Mutations in a minibinder against a Mucilaginibacter DinB-like domain-containing protein

The binder covers a helical surface of a DinB-like domain-containing protein from Mucilaginibacter. Two stretches of the target, far apart in sequence, form this surface, where isoleucine, leucine and threonine side chains lie among aspartates and arginines.

Target sequence: MDTPEQQITQMIDDFLIRLITTDVNWDFKPLADRWSRKEIIGHLIDSANNNLNRFVRCTYEQNFKLIYAQDEWVAAQHYQDAKVDDLLTIWRLLNRQISRVLKNYPPSLLQNTCDTGKTDVSLHTVEWLANDYVRHLEHHLRQIIDWETGDNLINY

Starting binder sequence: DLELEPDELLLKMTAKEIRKYIRREGREFLRRMDAHLEAEGLVGVEALKADQRGYKKLKKFTRKLMKLVREKEAAAAQ

Modelled complex:
């Protein structure tokens, strides 16, 4: 089983390959209150920013609360008005940095925790958060490109 | 390198074969680029420039091939 940092790199590369061979309607909003594919990339940028914060802070701080209001973040960032190539570049580079941080993570600190609970405390280790980041990344990438081509973004 | 010369072989390939060719060559290109960025420890502006150049090369490589793919797919749909 590949490590979370290896899975992140593989997903980014596989997604880019699928993207260049697939026509994507980036700006289409199926409903006014649903994200476009461009806004989904934007949400992944927001997720990368917040989770990089969690990973870094867990090296010197424990049990801190870090959650974010995803709809408010996407709205405030105005991703619909941005060039998709710029968003993809930001997204790729943030994920490369996350990969670097996780690859070099001190093993003794992998069990340090962050509180991601909205109401009640919900402590999660760095190890759990890294795996959950991968799951969340895959979930949203699958929303952008239809699986009907028969290829999975993550090679199981 | 992603330099591709159109030739008689490409004209004989199906749309699916060309898509597979693009994916195989593109994946290898991205693997080499990722390894280079990691090995050089590129961060900030230099990492941004390198990533943008690589992505532009990949898009240029696929532009002509994807046009051919779409033409072949349209012909098969008739």
């Amino acid at each position: 089983m590949d490590t979370p940092e290896q899975q992140i790199t593989q997903m980014i590369d596989d997604f880019l390959i699928r993207l260049i061979t697939t026509d994507v309607n980036w700006d289409f909003k199926p409903l006014a209150d649903r994200w476009s594919r461009k806004e989904i990339i934007g949400h992944l940028i927001d997720s990368a920013n917040n989770n990089l914060n969690r990973f870094v802070r867990c090296t010197y701080e424990q049990n801190f609360k870090l959650i974010y209001a995803q709809d408010e973040w996407v709205a405030a960032q105005h991703y619909q008005d941005a060039k998709v190539d710029d968003l993809l570049t930001i997204w790729r580079l943030l994920n490369r940095q996350i990969s670097r941080v996780l690859k070099n993570y001190p093993p003794s600190l992998l069990q340090n925790t962050c509180d991601t609970g909205k109401t009640d405390v919900s402590l999660h280790t760095v190890e759990w958060l890294a795996n959950d980041y991968v799951r969340h990344l895959e979930h949203h990438l699958r929303q952008i490109i239809d699986w009907e081509t028969g290829d999975n973004l993550i090679n199981y | 390198d992603l330099e591709l010369e159109p030739d008689e072989l490409l004209l004989k390939m199906t749309a699916k074969e060309i898509r597979k060719y693009i994916r195989r060559e593109g994946r290898e290109f991205l693997r080499r680029m990722d390894a280079h960025l990691e090995a050089e420890g590129l961060v900030g502006v230099e990492a941004l420039k390198a990533d943008q150049r690589g992505y532009k090369k990949l898009k240029k490589f696929t532009r002509k091939l994807m046009k051919l793919v779409r033409e072949k797919e349209a012909a098969a749909a008739q």

The binder has 78 residues and meets the target through helices 2 and 3. Each mutant is compared with the parent sequence, meaning the best design up to that point. All structures and binding outcomes described here come from computational prediction, not from measurement.

(1) G26L, in binder helix 2, is predicted to weaken binding. The glycine only grazes target I17, and the leucine mutant cannot be placed on the target reliably. A plausible inference is that the helix passes too close to the target here to accept a branched side chain.

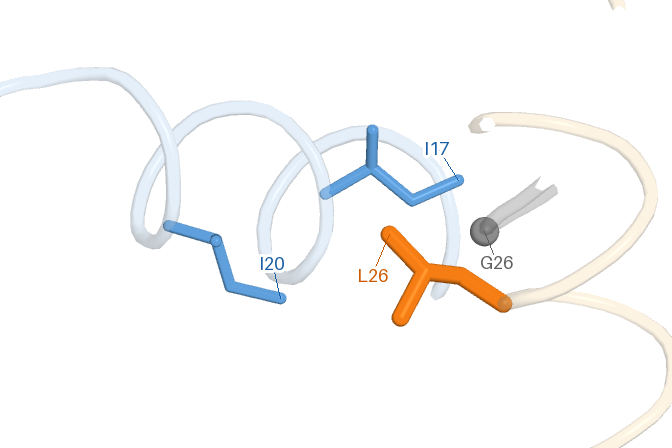
G26L near target I17 and I20, with the old side chain in gray, the new one in orange and target residues in blue. Dashes in these pictures mark polar contacts in a single prediction; the text counts only contacts that most of the models share.

(2) For R27P, the predicted effect is negative. The arginine forms a salt bridge with target D14, whereas the mutant has no dependable binding geometry. Proline removes the charge and tends to disrupt helices, and either could account for the result.

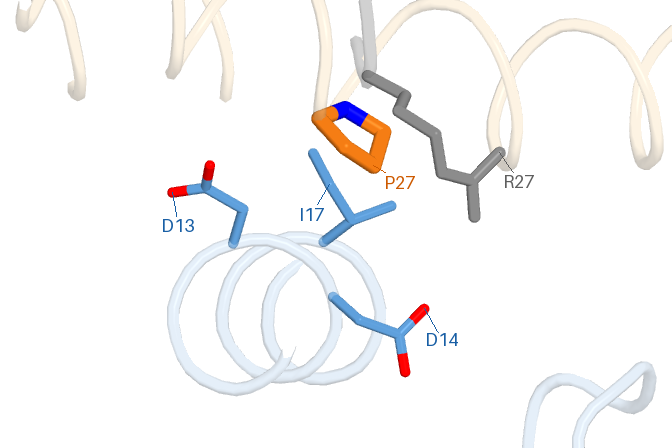
R27P with target D13, D14 and I17.

(3) G26K is predicted to diminish binding. Lysine replaces the glycine beside target I17, and the binder's placement again becomes uncertain. Since hydrophobic and charged replacements both do worse, size is a likelier cause than polarity. The starting design remains the parent sequence.

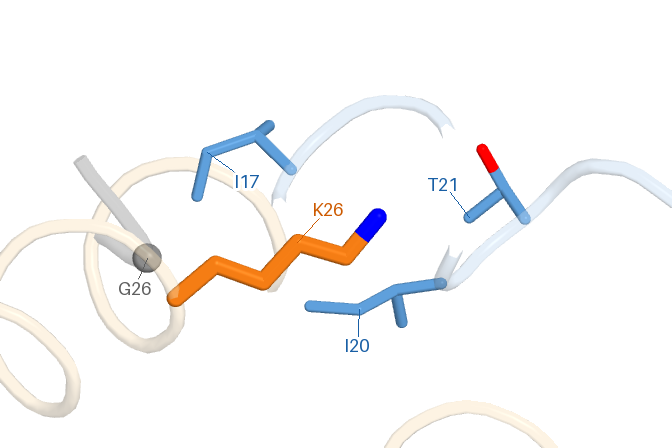
G26K with target I17, I20 and T21.

(4) With L30F, in helix 2, the modelled interaction gets much stronger. The leucine rests against target D13 and I17. Phenylalanine keeps these contacts and also reaches target L16 and R92, suggesting that its broad ring better fills the space between the two stretches of the site. The binder shifts: its R19, I22 and R23 lose contacts at target T21 and I17, while its Q52 gains hydrogen bonds to target D86 and T89. L30F is carried forward.

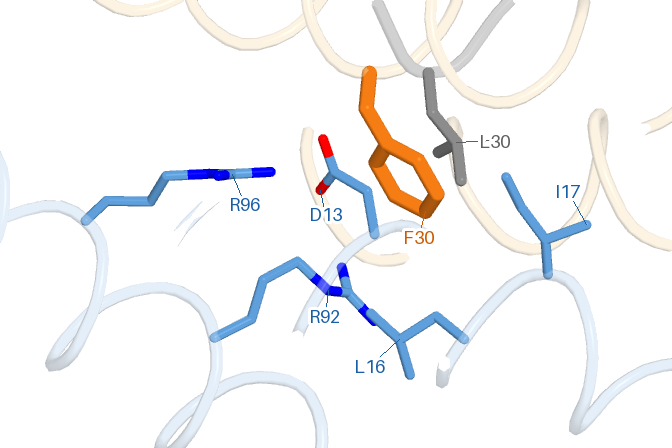
L30F with target D13, L16, I17, R92 and R96.

(5) L48F, in helix 3, is predicted to boost binding greatly. Leucine lies against target T89 and L93, whereas phenylalanine covers target D86, T89 and I90, probably because a flat, larger side chain fits this patch more closely. Elsewhere, binder Q52 gains a hydrogen bond to the backbone of target D85, binder D34 gains a backbone hydrogen bond with target R96, and binder R27 meets target Y156. L48F joins the parent sequence.

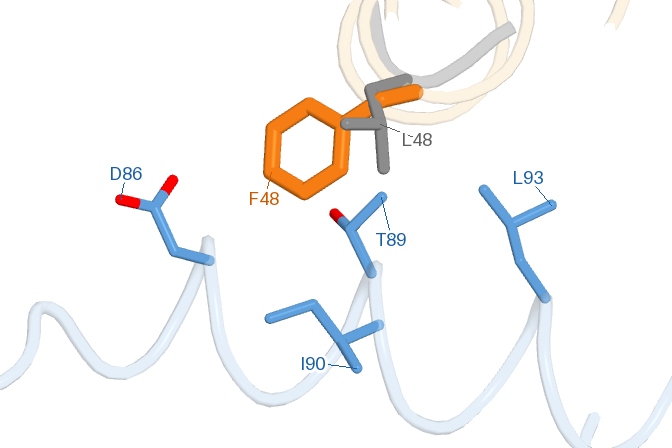
L48F with target D86, T89, I90 and L93.

(6) R63W, in helix 3, leaves predicted binding about the same. The arginine only brushes target I20, while tryptophan lies against it and hydrogen bonds to its backbone. Binder R23 and R27 lose contact with target Y156, which may offset the local gain. The mutation is not kept.

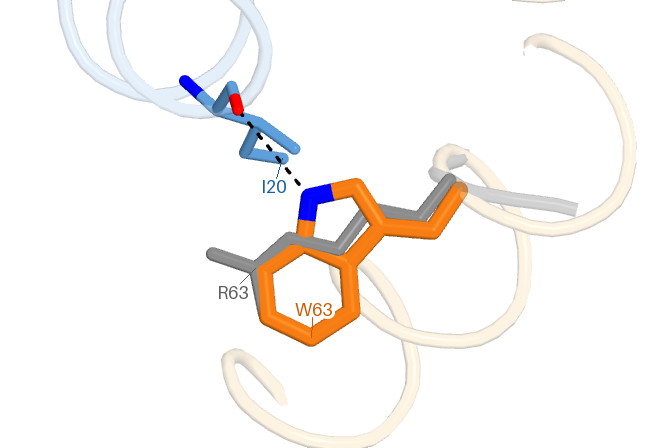
R63W with target I20.

(7) The predicted effect of L37A, in helix 2, is positive. Leucine leans on target R96, but alanine makes no lasting contact with the target. The backbone hydrogen bond between binder D34 and target R96 also disappears, as does the contact of binder R23 with target Y156. These losses do not explain the improvement, though a small, helix-favoring residue may leave target R96 more room. L37A is carried forward.

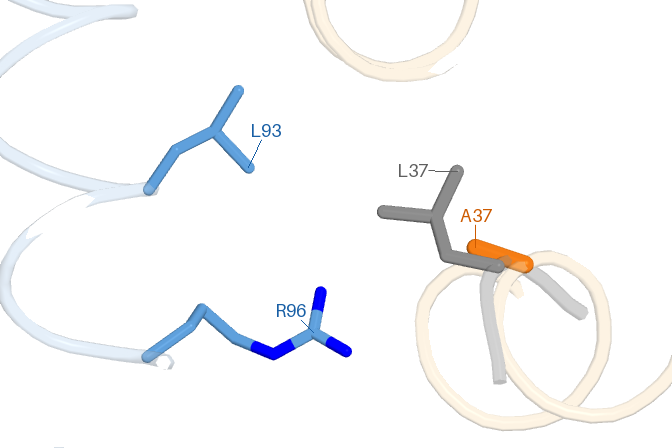
L37A with target L93 and R96.

(8) For R63K, the predicted effect is neutral. Lysine keeps the positive charge and sits more fully against target I20 than arginine does. As with tryptophan, closer contact from this position brings no evident benefit, and R63 stays.

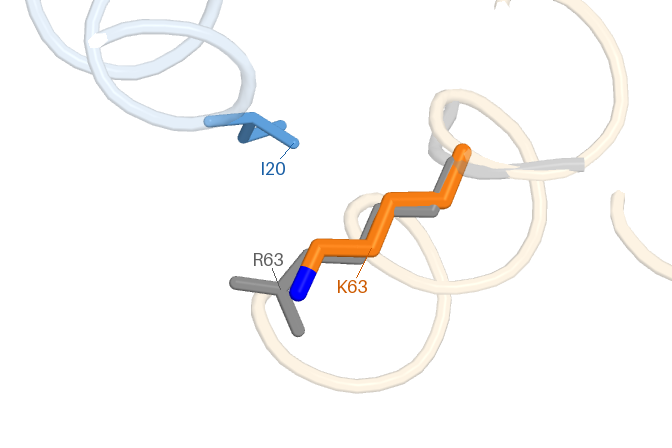
R63K with target I20.

(9) With R23D, in helix 2, the modelled interaction is essentially unchanged. In the parent sequence the arginine now forms a salt bridge with target D151, while aspartate merely skims target I17. Tolerance of a charge reversal suggests that this bridge contributes little. The mutation is not adopted.

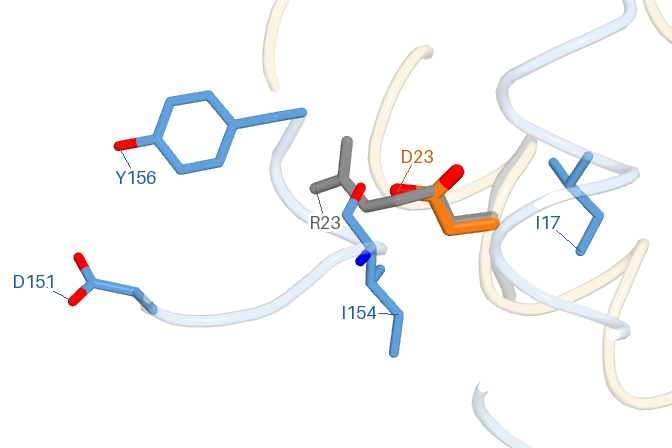
R23D with target I17, D151, I154 and Y156.

(10) K59W, in helix 3, is predicted to weaken binding sharply. Lysine lies along target I20 and pairs its charge with target D85. The mutant yields no trustworthy complex, so its contacts are unknown. The bulky indole may not fit a space that suits a slender, flexible chain, and K59 is retained.

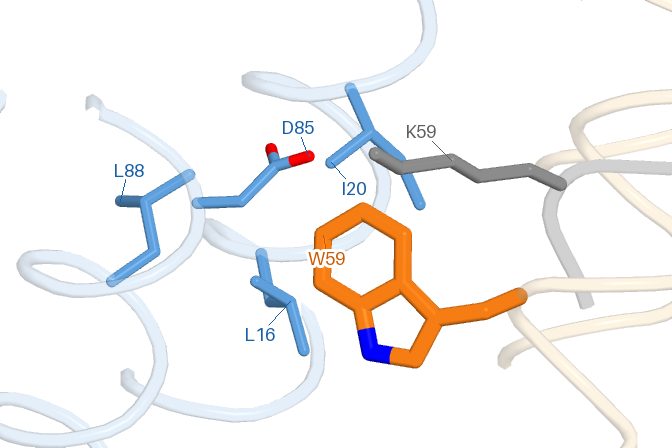
K59W with target L16, I20, D85 and L88.

(11) With R27K + K59M, the modelled interaction gets much weaker. Binder K27 only grazes target D14 and I17, losing the arginine's salt bridge, and binder M59 keeps the contact with target I20 but cannot pair with target D85. The binder shifts, bringing its R19 to target T21 and D23 and its I22 to target T21. Meanwhile binder F30 leaves target L16 and R92, and binder D34 loses its bridge to target R92. The original charge pairs may help hold the helices in register, but the effects of the two mutations cannot be separated here. Neither is kept.

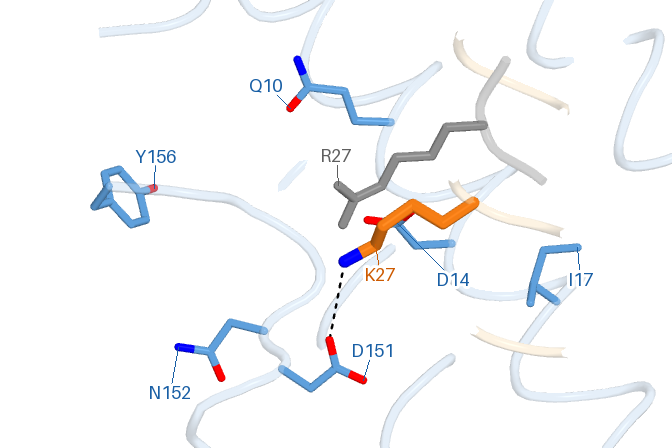
R27K with target Q10, D14, I17, D151, N152 and Y156.

(12) L10V + R23M is predicted to strengthen binding. Binder position 10, in helix 1, has no persistent target contact as either residue. At position 23, methionine trades the salt bridge with target D151 for packing against target D14, I17 and R18. A flexible nonpolar chain suits the isoleucine and the carbon portions of its charged neighbors, which could explain the gain, although neither mutation is tested alone. Both enter the parent sequence.

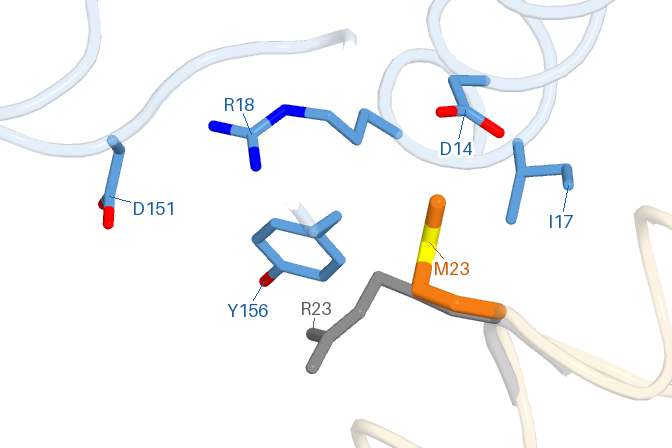
R23M with target D14, I17, R18, D151 and Y156.

(13) I22Y + F48H makes little difference to predicted binding. In helix 2, tyrosine settles against target I17, which the isoleucine hardly reaches. In helix 3, histidine keeps the ring contacts with target D86 and T89 and adds a hydrogen bond to D86, but gives up target I90. Each mutation may be neutral, or their effects may cancel. The parent sequence is unchanged.

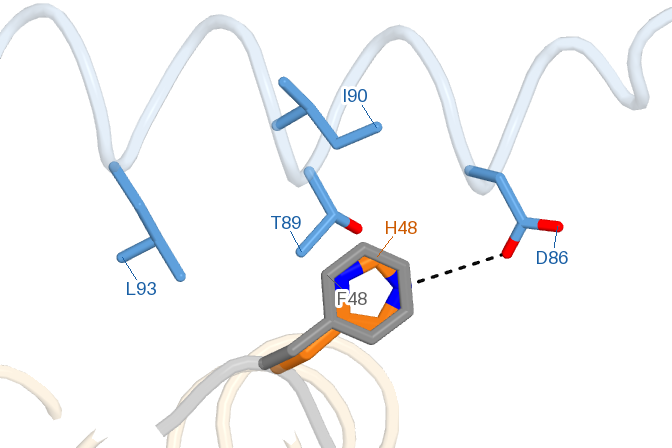
F48H with target D86, T89, I90 and L93.

(14) The predicted effect of M66F, in helix 3, is strongly negative. Both side chains contact target T21, and the differences appear farther away: binder D34 loses its bridge to target R92, and binder F48 loses target D86 and I90. The rigid ring may nudge one end of the interface enough to loosen the other. M66 is retained.

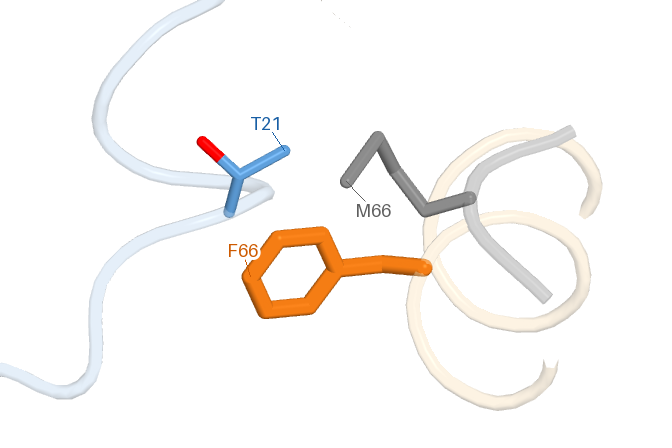
M66F with target T21.

(15) D34Q, in helix 2, is predicted to diminish binding greatly. The aspartate sits near the like charge of target D13, but it also forms salt bridges with target R92 and R96. Neutral glutamine holds no stable contact. The binder shifts, with its F48 leaving target D86 and I90 and its D51 leaving target L93. Attraction to the arginines appears to outweigh any repulsion, and D34 stays.

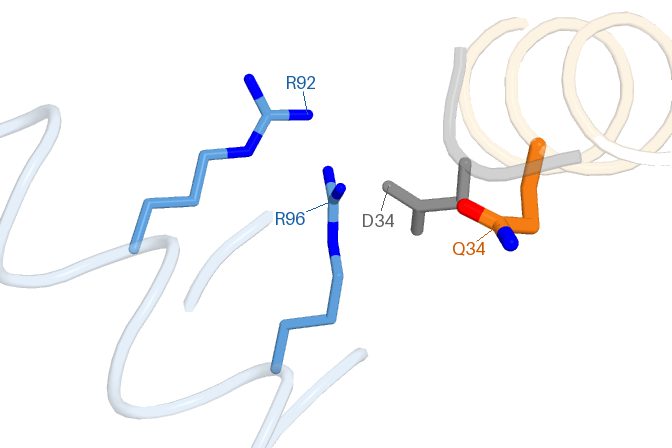
D34Q with target R92 and R96.

(16) K59H leaves the modelled interaction about as strong as before. Histidine keeps the contact with target I20 but lacks the salt bridge to target D85, so that bridge seems dispensable in this parent sequence. This favors bulk as the explanation for K59W. It also casts suspicion on R27K in mutant 11, without proving it responsible. K59H is not adopted.

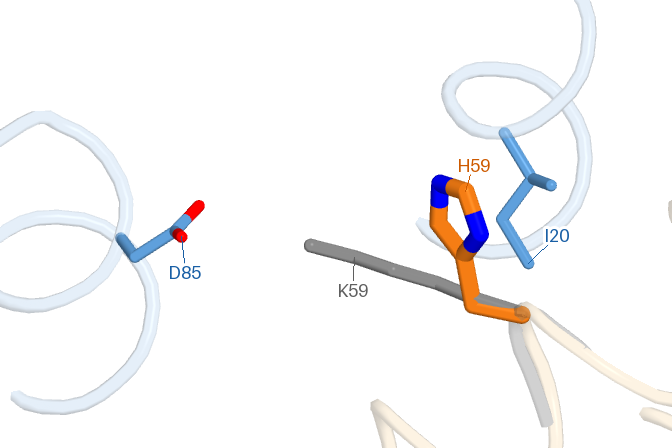
K59H with target I20 and D85.

(17) For K49E, in helix 3, the predicted effect is neutral. Neither lysine nor glutamate engages the target consistently, which probably explains why a charge reversal right beside binder F48 is tolerated. The mutation is not kept.

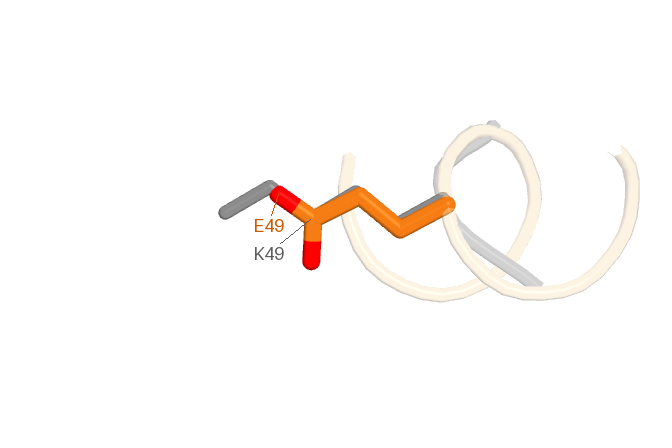
K49E, with no target residue near enough to be drawn.

The best design overall is mutant 12, which carries L10V + R23M + L30F + L37A + L48F. It is predicted to bind much more strongly than the starting design, and its interface is modelled with confidence.

Final binder sequence: DLELEPDELVLKMTAKEIRKYIMREGREFFRRMDAHAEAEGLVGVEAFKADQRGYKKLKKFTRKLMKLVREKEAAAAQ

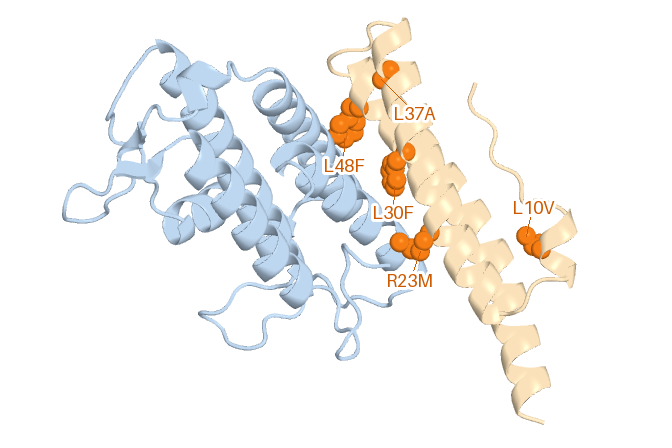
The whole final complex, with the target in pale blue, the binder in pale orange and the side chains that differ from the start as orange spheres.

Against this target, the predictions favor aromatic packing supported by well-placed charges. The largest predicted gains come from phenylalanine at binder position 30, spanning target D13, L16, I17 and R92, and at position 48, covering target D86, T89 and I90. The favored charges are aspartate at binder position 34, facing target R92 and R96, and probably arginine at 27, facing target D14. Alanine is preferred to leucine at binder position 37, and methionine at 23 is favored at least in combination with V10. Along helix 3, binder D51 pairs with target R92, binder Q52 hydrogen bonds to target D85, D86 and T89, and binder Y55, L58 and T62 gather around target I20, although none of these is varied.

The predictions argue against replacing binder G26 with a large residue, putting proline at 27, neutralizing D34, or introducing tryptophan at 59 or phenylalanine at 66. The substitutions tried at binder positions 49 and 63 make little difference. Large rings are therefore favored only where the target appears to have room for them.